A phenylalanine on a helix of bacterial phosphoglycolate phosphatase is the landmark of this site. It belongs to a hydrophobic patch, with a pair of arginines nearby and a stretch of tyrosines, histidines and acidic residues beyond.

Target sequence: MKYKLVIFDMDGTILDTLEDLADATNYALHQNGFSERTIDEIRRFVGNGIIKLIERACPENTPDEVRENVRRSFVSYYGEHCADHTKPYEGIPELLQKLRVAGIKCAVDSNKPDFAVKELCSRYFNGLFDFALGSREGCKNKPDAGAVNEIISLLGIDKTEAIFIGDSDVDVQTAFNAGIQCIGVEWGFRGRKFLLEHGAHITVKNTGELSTILGV

Starting binder, a 124-residue nanobody: EVQLVESGGGVVQPGRSLRLSCAASGFTFSWSVMHWVRQAPGKGLEWIGNIDGLGVTDYNPSLKSLVTISRDDSTNTLYLQMNSLRAEDTAIYYCAKEYVPKNKRITPPYLDYWGKGTLVTVSS

Folding the sequences together gives this model.
Amino acid sequence: MKYKLVIFDMDGTILDTLEDLADATNYALHQNGFSERTIDEIRRFVGNGIIKLIERACPENTPDEVRENVRRSFVSYYGEHCADHTKPYEGIPELLQKLRVAGIKCAVDSNKPDFAVKELCSRYFNGLFDFALGSREGCKNKPDAGAVNEIISLLGIDKTEAIFIGDSDVDVQTAFNAGIQCIGVEWGFRGRKFLLEHGAHITVKNTGELSTILGV
Amino acid sequence: EVQLVESGGGVVQPGRSLRLSCAASGFTFSWSVMHWVRQAPGKGLEWIGNIDGLGVTDYNPSLKSLVTISRDDSTNTLYLQMNSLRAEDTAIYYCAKEYVPKNKRITPPYLDYWGKGTLVTVSS
Repeated sequence: MKYKLVIFDMDGTILDTLEDLADATNYALHQNGFSERTIDEIRRFVGNGIIKLIERACPENTPDEVRENVRRSFVSYYGEHCADHTKPYEGIPELLQKLRVAGIKCAVDSNKPDFAVKELCSRYFNGLFDFALGSREGCKNKPDAGAVNEIISLLGIDKTEAIFIGDSDVDVQTAFNAGIQCIGVEWGFRGRKFLLEHGAHITVKNTGELSTILGV
Repeated sequence: EVQLVESGGGVVQPGRSLRLSCAASGFTFSWSVMHWVRQAPGKGLEWIGNIDGLGVTDYNPSLKSLVTISRDDSTNTLYLQMNSLRAEDTAIYYCAKEYVPKNKRITPPYLDYWGKGTLVTVSS
């Protein structure tokens, strides 16, 4: 099947963001008198947006007002430091260039705050994405298909010509909800076993395998 | 280099409304927590409020009913809407950028860059 649109998740798929997310989360926890979380705990907490990340990182039964303070501290820190250690996964910039040369549209659909998605795309992938959408007020996060449907509608693409590339169960569910194909990337936050257990039918171990499937 | 330029000040009658602007450049505005601060003649600095990169605001409780802070990230512009102005609102109004030090030290955020201010005079 020839695809005309490839939609990517950001965290754990095109950018290795885990260290910066952990630093921001732990800064926010410390500012509010809470103990740090390990990198492995943070890896498990990421994927459903900032509100959920903070909820999972805070102690059980933390009052809503205190969680909001942690969230504000996270946003303040992450706004200054989201690119301190963040880097593309091996082969991603090259893959995006191949897709561009082939005339295939590329987009991002992420539960990361929209301002961070746009800045990171500009910083690491300048000119390589046709759309980049993060978490926006008044819009539901993945696994809701709203962002995917918006991108498809704006580009005039048939759903059979679109594919979602992600590293987690949220991405698999997003693709299902949108009625499009999904490929799970094994190098991300979850790995092959988790992806298969959560409904991924196709997984790839590197960008070479992904390139082959996408026809580039 | 970071630049913050306030505008929209001037003389205004009591009871009227006024919107101040702050044009920002030299940093990633959309990620920054931005503040408004004022200084009345012969007085110290008074914090008005702030707005974070997600658009969430926090206000000085004594001013909360009189002011609204907003931002337009497409034009890198911060706004302060002031309503029902009083003579005591006469002040120089500054916008300021928050800075958060890297996490090797647990240091609270502070305001590292300030505009030159715009004067608002509430007078008949």

All structures and outcomes here are computed, and none has been checked by experiment. Numbering runs sequentially along each chain and follows no antibody scheme. Each design makes swaps in the best binder so far, called the working design, and is compared with it.

## Design 1: W31L+I106Y

The binder's Trp31, in CDR1, lies against target Gly79, Cys82, Phe115, Ala116 and Glu119 and hydrogen-bonds to the Phe115 backbone. Ile106, in CDR3, has no steady partner. The modelled interaction gets much stronger, and both swaps are carried forward.

Leu31 keeps target Gly79, Phe115 and Glu119, while Tyr106 reaches target His30. Binder Val56 gains target Arg71, and binder Thr28 loses Glu119. Leucine may fit more easily, or the tyrosine ring may add useful packing, but their effects cannot be separated.

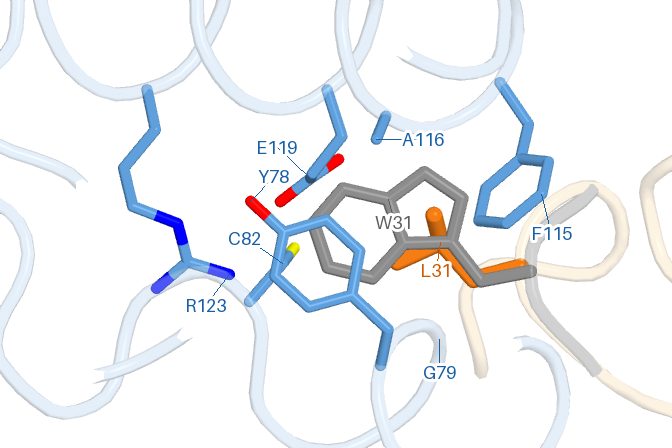
W31L near target Gly79, Phe115 and Glu119, with the old side chain gray, the new one orange and target residues blue. Throughout, dashed lines are the polar contacts of just the one model drawn; some don't hold up in repeat predictions, and the text doesn't count them.

## Design 2: L31F+N103G+K104P

Leu31 rests on target Gly79, Phe115 and Glu119. In CDR3, Asn103 grazes target Tyr27 and Lys104 makes no lasting contact. This design ranks worse and is dropped. Phe31 adds target Cys82 and Ala116, while Gly103 and Pro104 have no steady partners, so the contacts do not readily explain the decline.

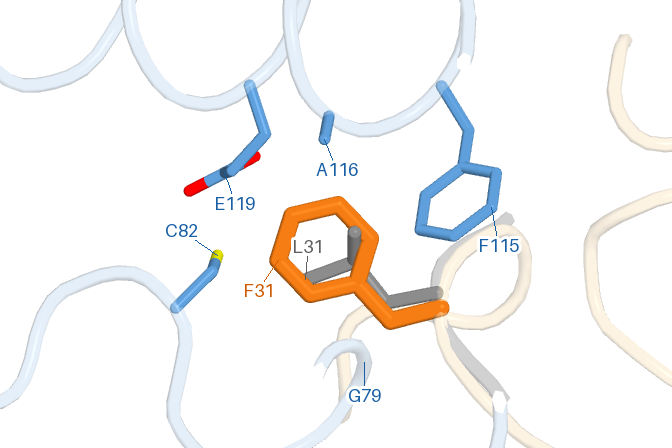
L31F among target Gly79, Cys82, Phe115, Ala116 and Glu119.

## Design 3: D58Q

Asp58, in CDR2, leans on target Arg72. The swap is predicted to be neutral and is not kept. Gln58 meets the same arginine, suggesting that the negative charge is dispensable in this background.

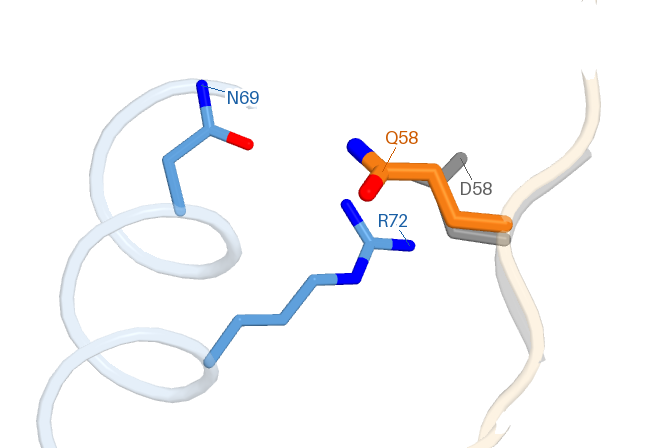
D58Q beside target Asn69 and Arg72.

## Design 4: G53F+K97A

Gly53, in CDR2, brushes target Val75 and Phe115, and Lys97, in CDR3, forms a salt bridge with target Glu80. The pair ranks far worse and yields no reliable pose. Crowding by the new ring or loss of the charge pair could be responsible.

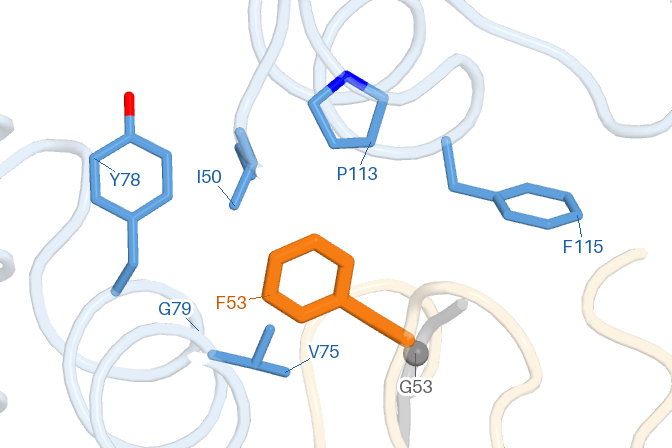
G53F near target Ile50, Val75, Pro113 and Phe115.

## Design 5: S30R+T107V

Ser30, in CDR1, just reaches target Phe115, and Thr107, in CDR3, has a backbone hydrogen bond with target Tyr27. Together the swaps are predicted to be strongly deleterious. The binder cannot be placed confidently, leaving open whether the long, charged arginine or the missing threonine hydroxyl matters.

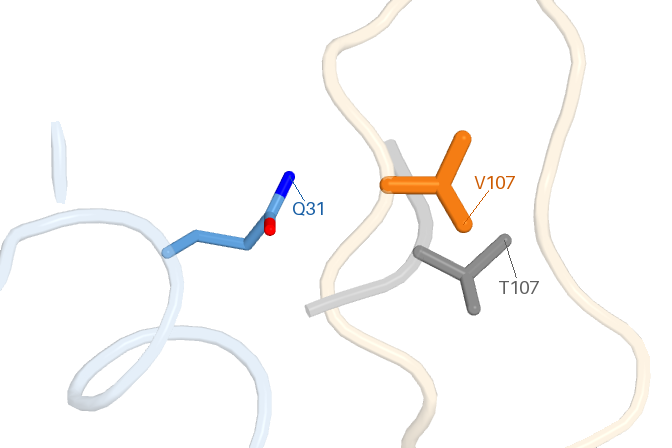
T107V beside target Gln31.

## Design 6: V33I+Y106P+P108G

Val33, in CDR1, contacts target Ser76. In CDR3, Tyr106 lies on target His30 and Pro108 skims target Tyr27 and Gln31. The ranking falls sharply, and no dependable complex emerges. Removing one proline and adding another may reshape CDR3, though the lost ring and larger isoleucine could also contribute.

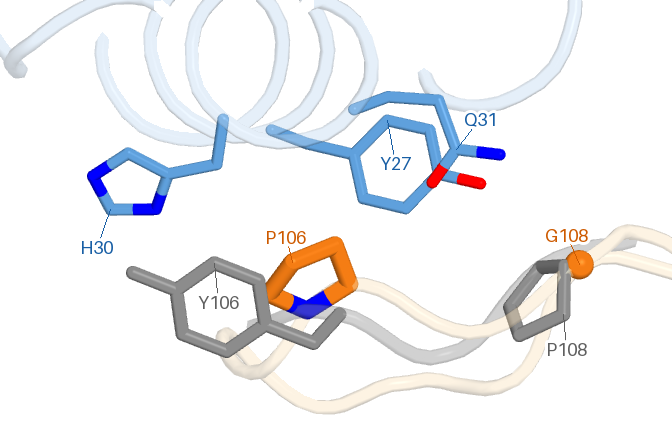
Y106P+P108G near target Tyr27, His30 and Gln31.

## Design 7: G53P+T57Q+N103G

These binder residues touch the target only lightly: Gly53 at Val75 and Phe115, Thr57 at Arg72, and Asn103 at Tyr27. The combination ranks better and becomes the working design.

Pro53 now sits against Val75 and Phe115, while Gln57 and Gly103 remain marginal. Binder Tyr106 also gains target Asn26 and Glu36. Proline plausibly adds compact nonpolar surface and stiffens CDR2, but no swap is isolated here.

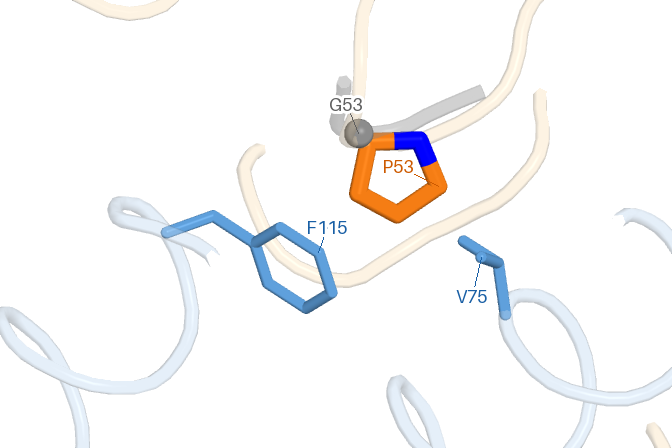
G53P beside target Val75 and Phe115.

## Design 8: V33I

The binder's Val33 rests against target Ser76. With isoleucine, the modelled interaction gets weaker, so valine stays. Ile33 still meets Ser76, but contacts shift elsewhere: binder Lys97 gains a salt bridge to target Glu80, binder Asp58 loses one to target Arg72, and binder Leu54 leaves target Val75. The extra carbon may nudge CDR2 out of place.

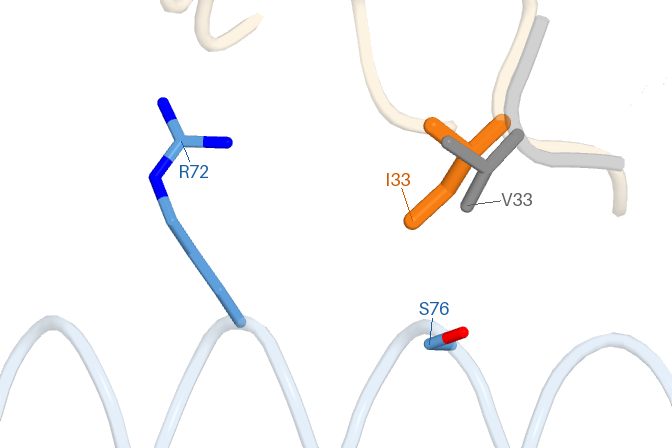
V33I near target Arg72 and Ser76.

## Design 9: L31F+T107V

Leu31 contacts target Gly79, Phe115 and Glu119, and Thr107 has its backbone hydrogen bond with target Tyr27. These swaps are predicted to be deleterious and are set aside.

Phe31 adds target Ala116 and Val107 preserves the bond, but binder Tyr106 loses target Asn26, Tyr27 and Glu36. Both designs containing Phe31 rank worse, which hints at a size preference, although neither tests it alone.

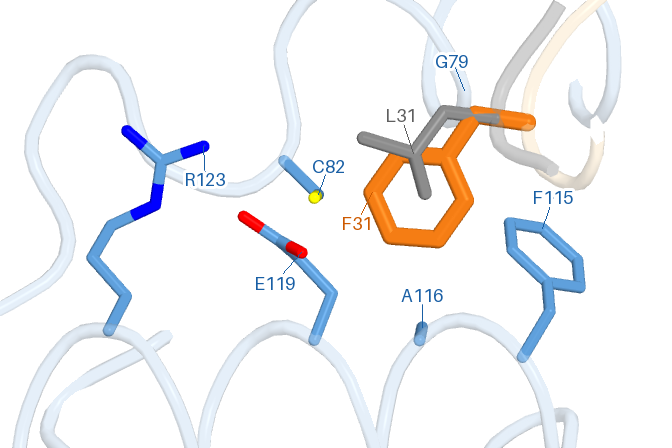
L31F near target Gly79, Phe115, Ala116 and Glu119.

## Design 10: K97F

In the current working design, Lys97 only grazes target Glu80. Phenylalanine here ranks far worse. It also just reaches Glu80, while binder Tyr99 loses its packing there and binder Leu54 loses target Pro113. A flexible positive side chain probably suits this acidic neighbor even without a steady salt bridge.

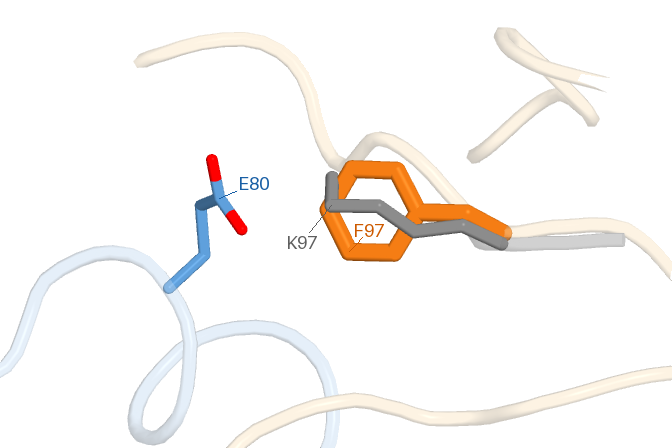
K97F beside target Glu80.

## Design 11: D52L

Asp52, in CDR2, forms a salt bridge with target Arg71 and touches target Val75. The swap makes the modelled interaction much weaker. Leu52 lies against target Arg72 instead, and binder Asp58 loses its salt bridge to that residue. Leucine is of broadly similar size, so the missing charge is the likely cause.

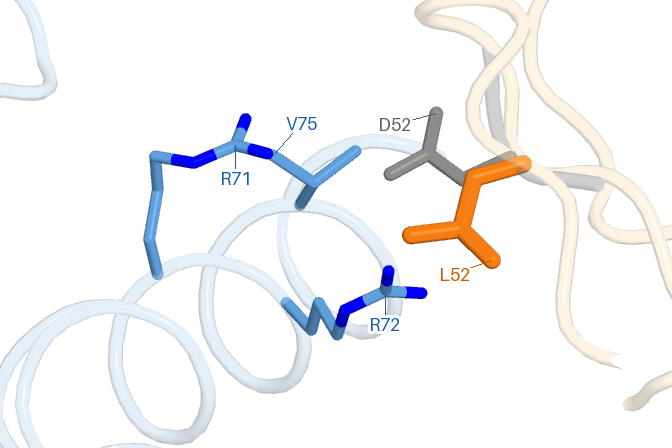
D52L near target Arg71, Arg72 and Val75.

## Design 12: T28S+V56I+Q57T

Thr28 skims target Glu119, Val56 rests on target Arg71, and Gln57 brushes target Arg72. The ranking is essentially unchanged, and the working design stands. Ser28 has no steady partner, Ile56 lightly touches target Glu68, Arg71 and Arg72, and Thr57 stays near Arg72. These positions appear to tolerate modest changes, at least in combination.

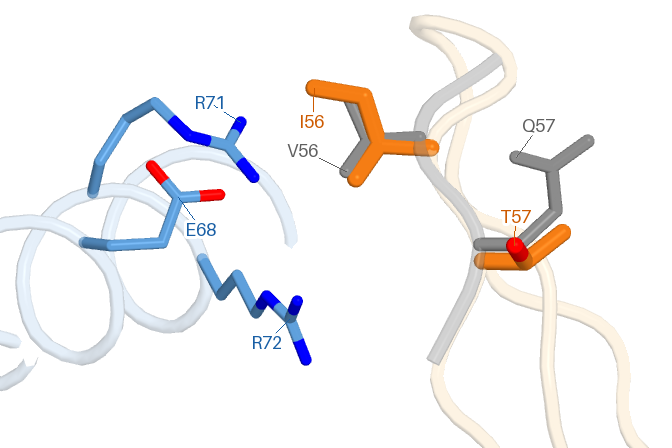
V56I+Q57T near target Glu68, Arg71 and Arg72.

## Design 13: D52W+P101Q

Asp52 pairs with target Arg71 and contacts Val75, while Pro101, in CDR3, lies at the edge of target Tyr77 and His81. This variant ranks far below the working design and has no trustworthy pose. Losing the salt bridge or loosening CDR3 could account for that.

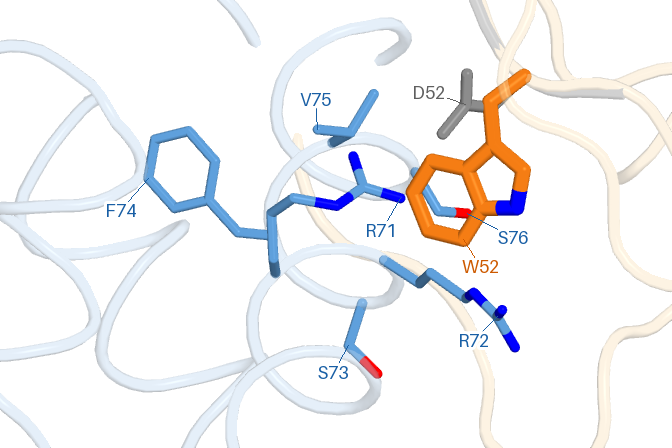
D52W laid onto the earlier design's pose, near target Arg71, Arg72 and Val75.

## Design 14: K97Y+T107Y

Lys97 sits just within reach of target Glu80, and Thr107 shares a backbone hydrogen bond with target Tyr27. The two tyrosines are predicted to be highly deleterious. The binder's placement is too uncertain to read contacts from. Either ring may be too bulky, and the charge at position 97 is again lost.

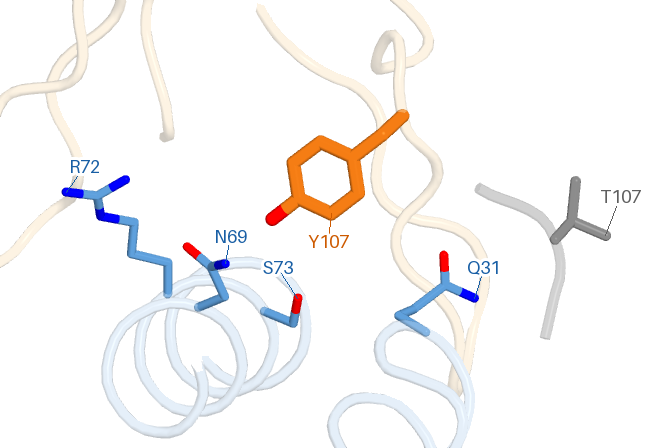
T107Y laid onto the earlier design's pose, with target Gln31, Asn69, Arg72 and Ser73.

## Design 15: L54M

Leu54, in CDR2, covers target Val75, Pro113 and Phe115. The modelled interaction gets stronger, and the swap joins the working design. Met54 keeps those partners and adds target Ile50. Its longer, flexible side chain seems to reach further into the hydrophobic patch than branched leucine can.

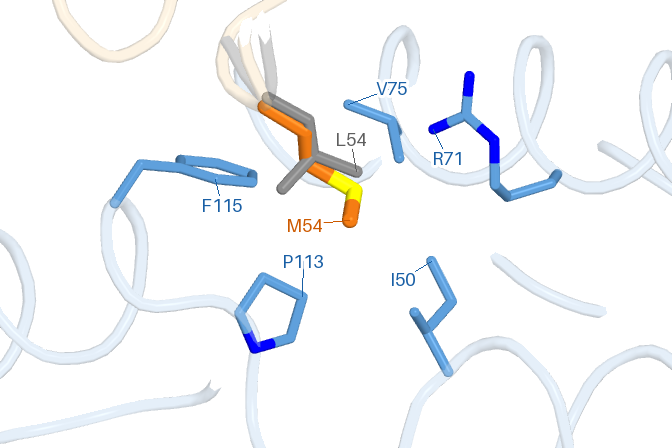
L54M among target Ile50, Val75, Pro113 and Phe115.

## Design 16: D52W

Asp52 still engages target Arg71 and Val75. Tryptophan on its own ranks far worse and gives no credible pose. The penalty therefore arises without P101Q, and together with D52L it points to a need for the carboxylate.

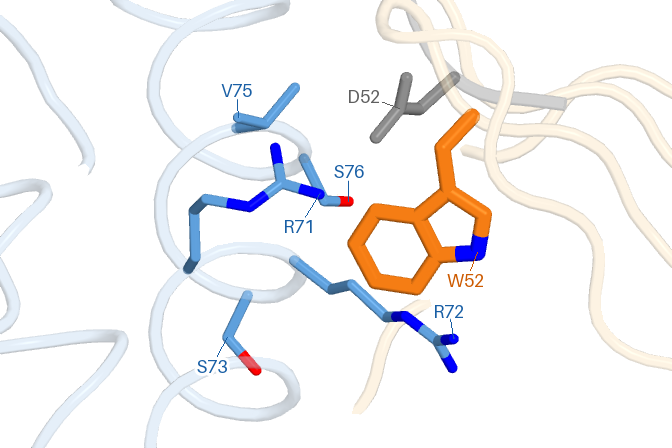
D52W near target Arg71, Arg72, Val75 and Ser76.

## Design 17: P53E

Pro53 nestles against target Val75 and Phe115. Glutamate is predicted to be severely deleterious, and no well-defined complex results. A charge is probably costly against this nonpolar surface, and the loop also loses proline's restraint.

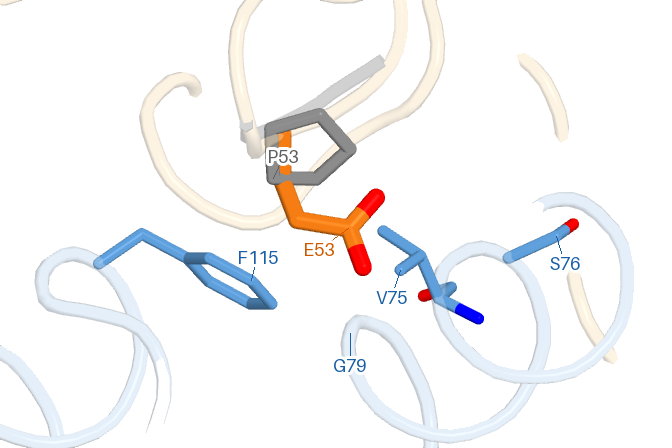
P53E laid onto the earlier design's pose, near target Val75, Ser76, Gly79 and Phe115.

## The best design and what the target favors

Design 15 is the best of the series. It carries W31L+G53P+L54M+T57Q+N103G+I106Y, ranks far better than the start and has a confidently predicted interface.

Final sequence: EVQLVESGGGVVQPGRSLRLSCAASGFTFSLSVMHWVRQAPGKGLEWIGNIDPMGVQDYNPSLKSLVTISRDDSTNTLYLQMNSLRAEDTAIYYCAKEYVPKGKRYTPPYLDYWGKGTLVTVSS

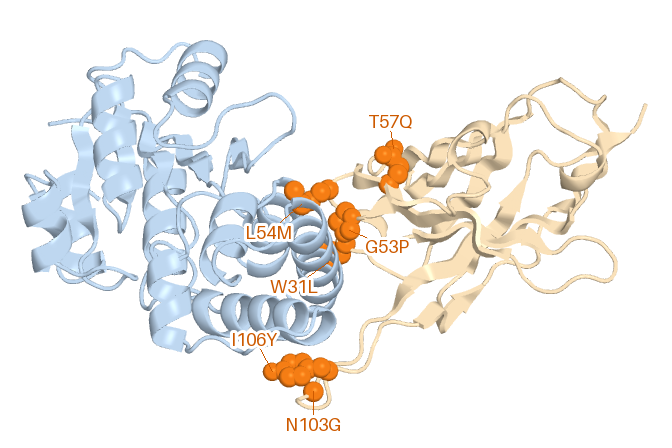
The whole final complex, with the target pale blue, the binder pale orange and side chains that differ from the start as orange spheres.

The predictions favor nonpolar side chains around target Phe115: leucine at binder position 31, compact proline at 53, and methionine at 54, which extends to target Ile50. They also favor complementary charges, most clearly binder Asp52 against target Arg71, along with binder Lys97 near target Glu80. Binder Asp58 pairs with target Arg72, although glutamine is neutral there in an earlier background.

Binder Val33 and Glu98 meet target Ser76, and CDR3 covers the aromatic and polar stretch. There, Val100 lies on target Tyr27 and Tyr77, and Lys102 pairs with target Asp84, though positions 98, 100 and 102 are never varied. Binder Tyr106 offers a ring to target Asn26, Tyr27 and His30 and a hydrogen bond to Glu36, while binder Thr107 holds its backbone bond with Tyr27.

The models argue against removing the charge at 52 or 97, adding a negative one at 53, or enlarging Val33. With less certainty, because the swaps come in groups, they also disfavor aromatic rings at 31 and 53 and moving the prolines of CDR3.